User: The target is uL29, a protein of the large subunit of the bacterial ribosome, and the binder is a nanobody. What does the site look like?

Target: MKATELTELSQEELAQKLEDLRQELFNLKFQHSTGQLENPMRVKQTKKDIARVLTFINQRQAQAL

Starting nanobody: QVQLQESGGGLVQPGGSLRLSCAASGFIFSDALMSWVRQAPGEGREWVSGIDIAFDVPDYADSVKGRFTIARDNVKNTLYLLMDSLKSDDTAVYYCAKLTIYGVGPRARAFLSWGQGTQVTVSS

The predicted pose of the binder on its target:
Amino acid sequence: MKATELTELSQEELAQKLEDLRQELFNLKFQHSTGQLENPMRVKQTKKDIARVLTFINQRQAQAL
Amino acid sequence: QVQLQESGGGLVQPGGSLRLSCAASGFIFSDALMSWVRQAPGEGREWVSGIDIAFDVPDYADSVKGRFTIARDNVKNTLYLLMDSLKSDDTAVYYCAKLTIYGVGPRARAFLSWGQGTQVTVSS
């Protein structure tokens, strides 16, 4: 996902997005560990998305104080 | 209650290296969303690096990418920042921080808990 998409989200929307992505990654890693994952590239992409969202949350929280 | 204690700062020459440590307690460290934030004199706080420990998902600010590495030891409940190729503009107080997210859905909220900080000085 693009950084510009994240700049428009509120802190609450970013927090929700992070939790959704973490749940998605948990499910993908479980599917991978059981041999059921059809597209393993999804794991790498979801990790990248988590990193991007977490970075935005942290930057905003650091600046707010 | 969240407790964070940073150490490992000091005076180094440009091009030098340091390893910062953050001893953590009062929460489940292996599930934590942790970060390093720095503040130079007279400036605002700048996020440096973060990690989703449960999934081993690190990220870095562009200004430190390739020079800094975030790491952790889940046995010792300790977060690290390995800093290489230090520059004078890396001079700052470095804080360890824990991100807490409350609630679910559109009411989710985020809060940072901070340590006391450790001074890093890169002399020209």

Reply: The site is almost entirely helical. One stretch of the target presents A15, L18 and L25 among charged residues such as E12, E19 and R22, and another runs from K47 past L54 and Q61 to the end of the chain. Numbering is sequential along each chain, with no antibody scheme. All structures and outcomes here come from computation, with no assay behind them. Each candidate is compared with the template, the best design so far.

User: G50E: good idea or bad idea for binding?

Reply: Bad idea; predicted binding drops. The binder's G50, in CDR2, has no consistent contact with the target, and with glutamate there the complex cannot be modelled reliably. A charged side chain may be hard to accommodate where glycine takes up so little space.

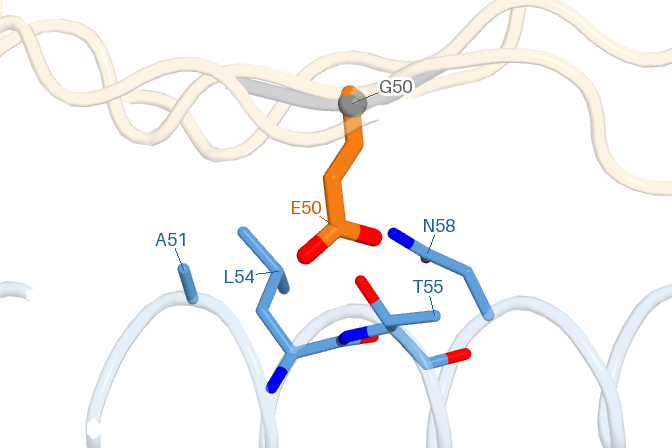
G50E laid onto the template's pose near target A51, L54, T55 and N58, with the old side chain gray, the new one orange and target residues blue. Throughout, dashed lines are the polar contacts of just the one model drawn; the text goes by what most predictions agree on, which may be fewer bonds.

User: Does the G50Y variant hold on to the target more tightly?

Reply: Seemingly not; its predicted grip loosens, and again no dependable pose emerges. Since an acid and a neutral aromatic both fall behind glycine, lack of room is a plausible shared cause. G50 stays.

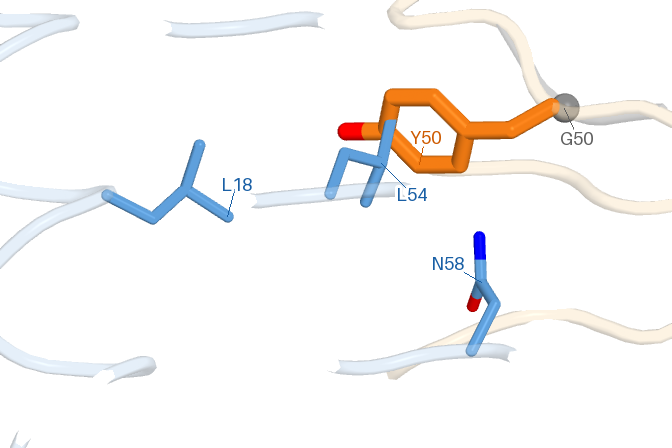
G50Y laid onto the template's pose, with target L18, L54 and N58.

User: In what direction, if any, would I101R move binding?

Reply: Downward, by prediction. In the template, I101 of CDR3 rests against target A15 and L18, a nonpolar patch suited to isoleucine. The arginine candidate has no trustworthy placement, so it is only an inference that a long, charged side chain fits that patch poorly.

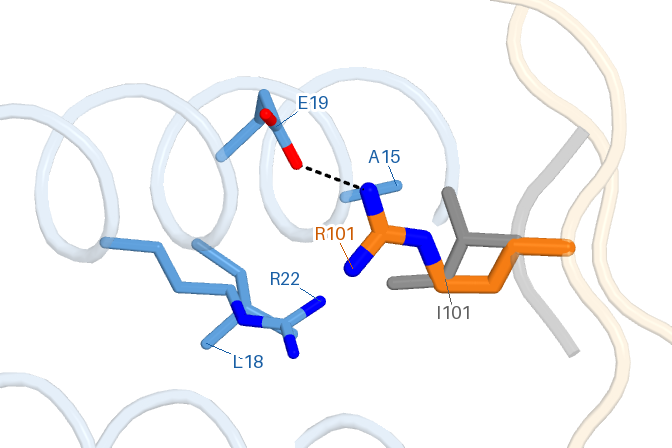
I101R with target A15, L18, E19 and R22.

User: Would you expect D52R to help this binder engage the target?

Reply: No, it is expected to hinder engagement. D52 in CDR2 forms a salt bridge with target R22. The candidate's pose is uncertain, but reversing the charge would remove that attraction and could bring two positive groups together.

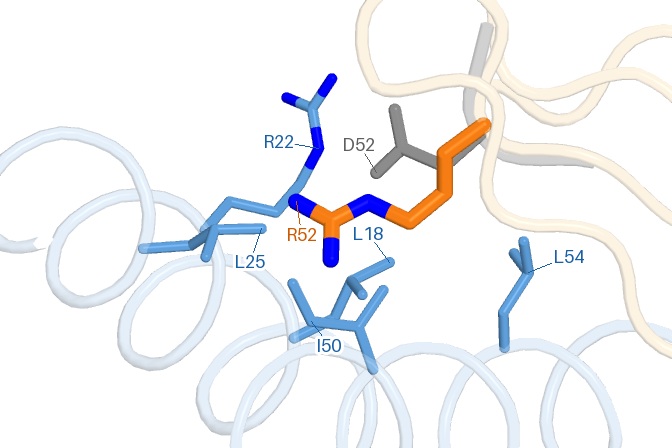
D52R laid onto the template's pose, with target L18, R22, L25, I50 and L54.

User: Following G103F, how does the binder compare with the template?

Reply: It is predicted to bind better. G103 in CDR3 makes no lasting contact, whereas phenylalanine lies against target Q16 and E19. Those residues have polar tips, but their methylene groups offer a surface for a ring, which probably accounts for the gain. G103F joins the template.

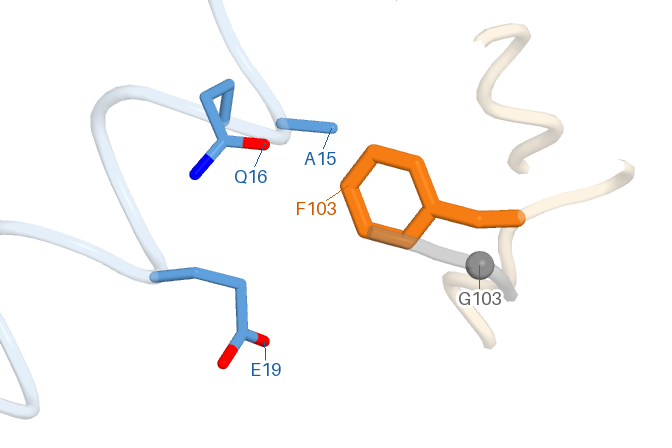
G103F with target A15, Q16 and E19.

User: Is R107Y a good idea or a bad one?

Reply: Neither, really. Predicted binding holds steady. Neither side chain at this CDR3 position touches the target consistently in this comparison. Elsewhere, binder R109 gains a salt bridge with target E12, and binder D52 and W114 meet target I50 and A62, respectively. These additions bring no clear advantage, so R107 stays.

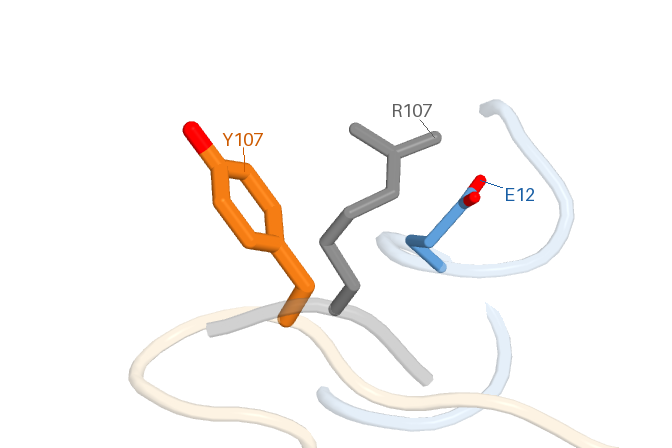
R107Y with target E12.

User: Does D52G give a tighter hold on the target?

Reply: Seemingly not; the modelled grip loosens sharply, and the binder's placement becomes unreliable. Glycine cannot make the aspartate's salt bridge with target R22. It brings no repelling charge either, which suggests that losing the aspartate is costly in itself, though added loop flexibility may contribute.

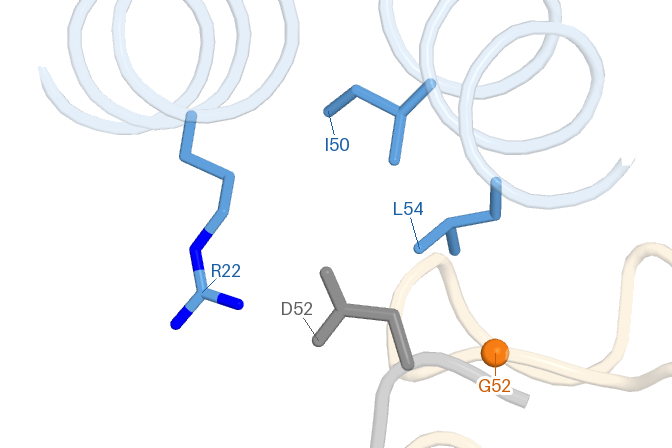
D52G with target R22, I50 and L54.

User: Which way, if any, would A110G move binding?

Reply: Steeply downward in the prediction. A110 in CDR3 only grazes target Q61, and the glycine candidate yields no convincing complex. So light a contact does not explain so large a loss. Alanine may help hold the loop in shape, since glycine allows many more backbone conformations.

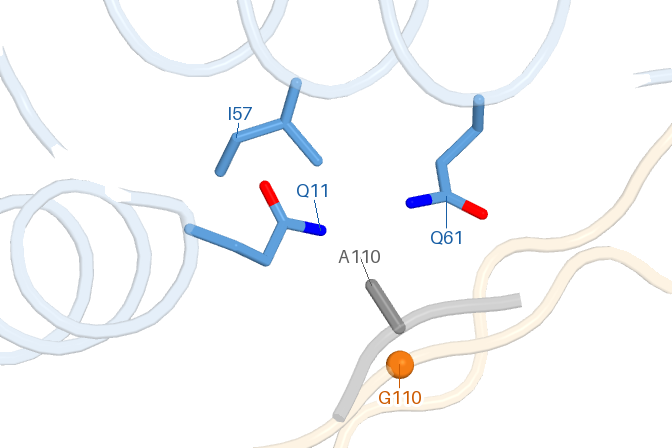
A110G laid onto the template's pose, with target Q11, I57 and Q61.

User: Should V57I help the binder engage?

Reply: Yes, it is predicted to help. Isoleucine at this CDR2 position meets the same target residues as valine: K47, I50 and A51. It keeps the branched shape and adds one carbon, perhaps filling the space more snugly. Binder I101 also gains contact with target L18 and E19, and binder A108 with target Q16, while binder D59 leaves target A51. The template now carries V57I/G103F.

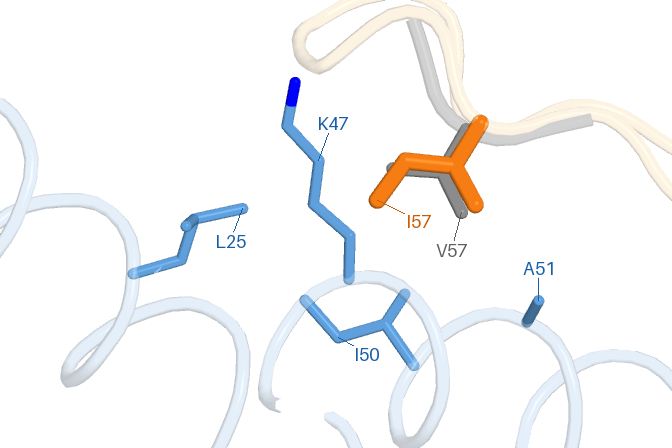
V57I with target L25, K47, I50 and A51.

User: After F103Y, how does binding compare with the template's?

Reply: It is computed to be comparable. The binder's phenylalanine sits against target Q16 and E19, while tyrosine only brushes them. The added hydroxyl seems to offer nothing despite the polar neighbours, and F103 is retained.

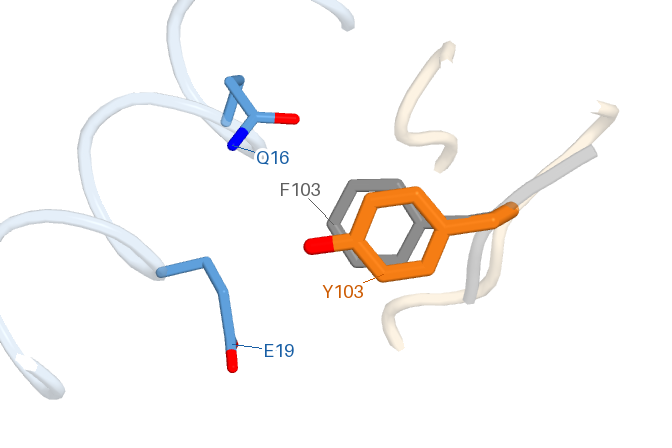
F103Y with target Q16 and E19.

User: L33W: good or bad for binding?

Reply: Neither; predicted binding stays level. L33 in CDR1 leans on target L54. Tryptophan keeps that contact and also reaches target L18 and R22. Other contacts shift: for example, binder I101 trades target L18 and E19 for target I57, and binder F55 loses target F26. The gains and losses may cancel, and the template keeps leucine.

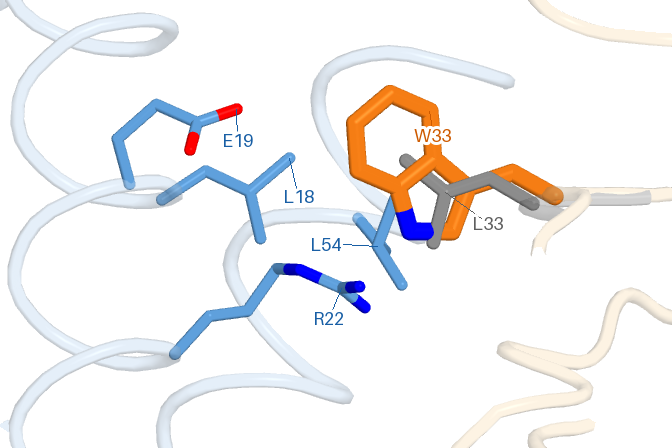
L33W with target L18, E19, R22 and L54.

User: Does the F55L variant grip more tightly?

Reply: Seemingly not; its predicted hold is far weaker. F55 in CDR2 spreads across target R22, L25, F26 and K29, while leucine reaches only R22 and L25. Binder I101 also comes away from target A15, L18 and E19, and new contacts elsewhere do not compensate. This surface appears to need the breadth of a ring as well as nonpolar character.

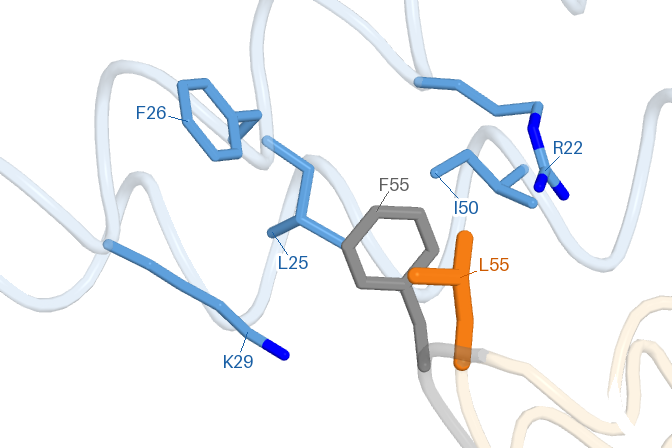
F55L with target R22, L25, F26, K29 and I50.

User: In what direction, if any, does L33A shift binding?

Reply: Far downward, as modelled. Alanine still touches target L54, as leucine does, so the contact partners alone do not explain the drop. A lone methyl group probably leaves empty space that leucine fills.

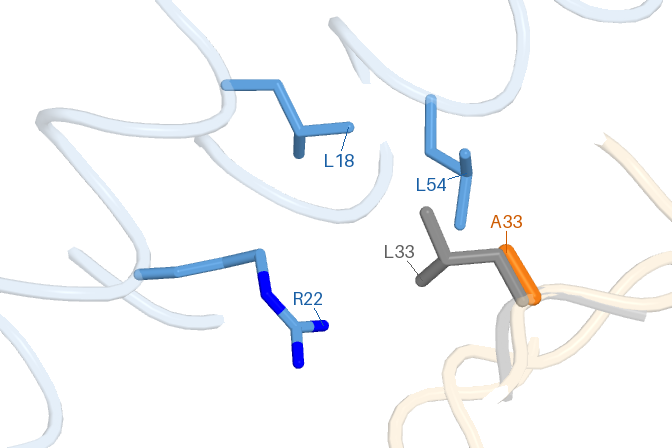
L33A with target L18, R22 and L54.

User: Would you expect L33I to aid engagement?

Reply: No, it is expected to hinder it greatly. Isoleucine keeps the contact with target L54 and adds target R22, while binder R107 loses its packing against target E12. That hardly accounts for the size of the loss. Isoleucine matches leucine in volume but branches closer to the backbone, so shape may matter here.

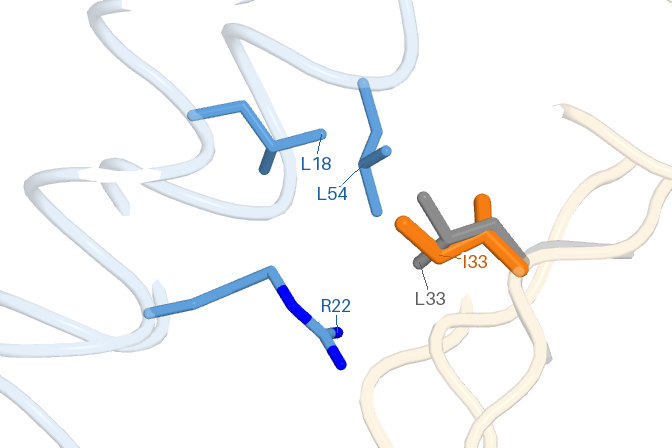
L33I with target L18, R22 and L54.

User: With D52Q, how does the candidate stand against the template?

Reply: It is predicted to bind much worse, with no credible pose. Glutamine can form hydrogen bonds, but it is neutral and longer than aspartate and cannot reproduce the salt bridge to target R22. Together with the arginine and glycine candidates, this points to a need for negative charge at binder position 52.

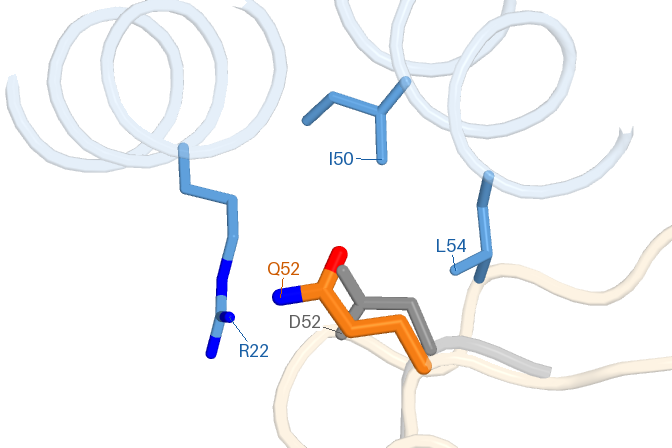
D52Q with target R22, I50 and L54.

User: Good idea or bad idea: R107K?

Reply: Neither, really; computed binding is about the same. In the current template, binder R107 lies against target E12 and forms a salt bridge with it. Lysine keeps the charge but makes no persistent contact. That bridge seems dispensable, perhaps because water competes for it. The template is unchanged.

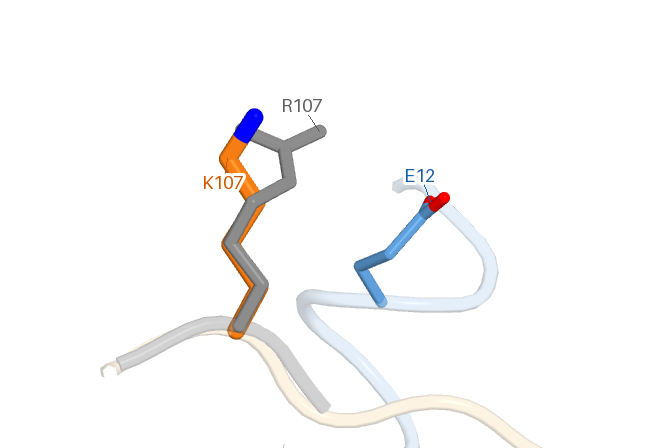
R107K with target E12.

User: Does P58T tighten the binder's hold?

Reply: Seemingly not; the predicted grip stays similar. P58 in CDR2 just skims target A51, and threonine has no regular partner. Binder D31 gains a backbone hydrogen bond to target R22, which binder L33 now also touches, without evident benefit. P58 stays.

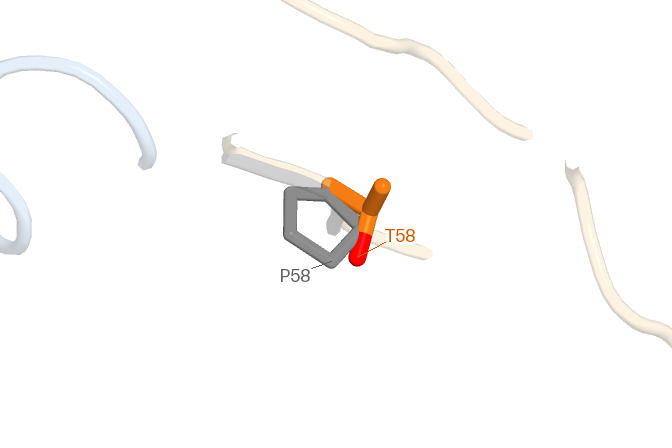
P58T, with no target residue close enough to be drawn.

User: Where would L33P take binding: up, down or nowhere?

Reply: A long way down, by prediction. Proline retains the contact with target L54, and binder D31 gains a backbone hydrogen bond to target R22, but binder F55 loses target F26. Proline is shorter than leucine and constrains the backbone, so it may underfill the site or distort CDR1. Of the replacements tried here, only tryptophan, which also extends well out from the backbone, keeps pace with leucine.

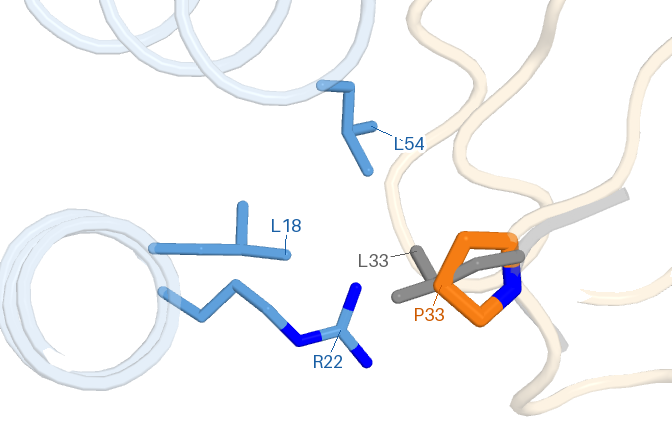
L33P with target L18, R22 and L54.

User: Would L112T help the binder engage the target?

Reply: Yes, the prediction is that it helps. L112 in CDR3 rests against target Q61. Threonine keeps that contact and adds a hydrogen bond to it, and pairing a hydroxyl with glutamine's amide plausibly explains the gain. Binder R45 and D59 pick up packing with target A62 and A51, respectively, while binder F103 loses target Q16 and binder A110 loses a backbone hydrogen bond to target Q61. L112T is carried forward.

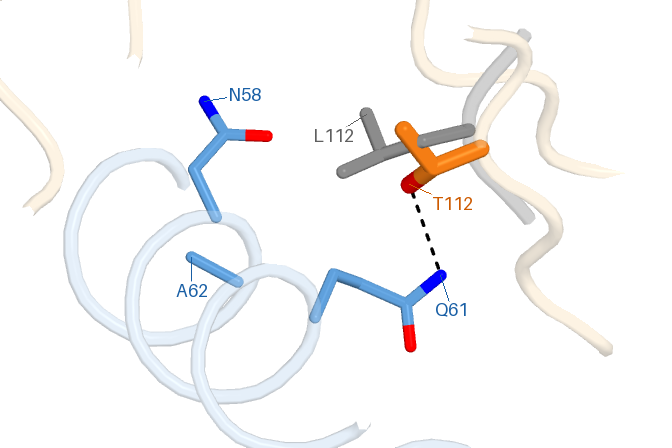
L112T with target N58, Q61 and A62.

User: Which design ranks highest overall?

Reply: The one carrying V57I/G103F/L112T. Its predicted binding is far better than the starting nanobody's, and its interface is modelled with confidence.

Final nanobody: QVQLQESGGGLVQPGGSLRLSCAASGFIFSDALMSWVRQAPGEGREWVSGIDIAFDIPDYADSVKGRFTIARDNVKNTLYLLMDSLKSDDTAVYYCAKLTIYFVGPRARAFTSWGQGTQVTVSS

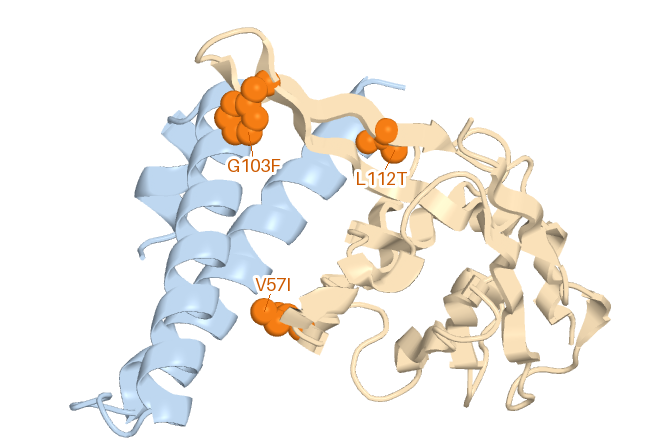
The whole final complex, target pale blue and binder pale orange, with the side chains of V57I/G103F/L112T as orange spheres.

User: What does this target want from a binder?

Reply: The predictions favor well-fitted nonpolar side chains along the helices, with a few specific polar partners. In CDR2, that means aspartate at 52 facing target R22, phenylalanine at 55 spanning target R22, L25, F26 and K29, and isoleucine at 57 against target K47, I50 and A51. In CDR1, leucine at 33 covers target L54, and tryptophan does about as well.

In CDR3, they favor isoleucine at 101 by target A15, an aromatic ring at 103 by target E19, and threonine at 112 hydrogen bonding to target Q61. The binder's framework residues V37, R45, W47 and W114 cover the target's C-terminal end, though no candidate tests them.

Binder positions 58 and 107 tolerate the replacements tried. The changes to avoid in the binder, by these predictions, are large side chains at 50, loss of the acid at 52, leucine at 55, arginine at 101, glycine at 110, and alanine, isoleucine or proline at 33.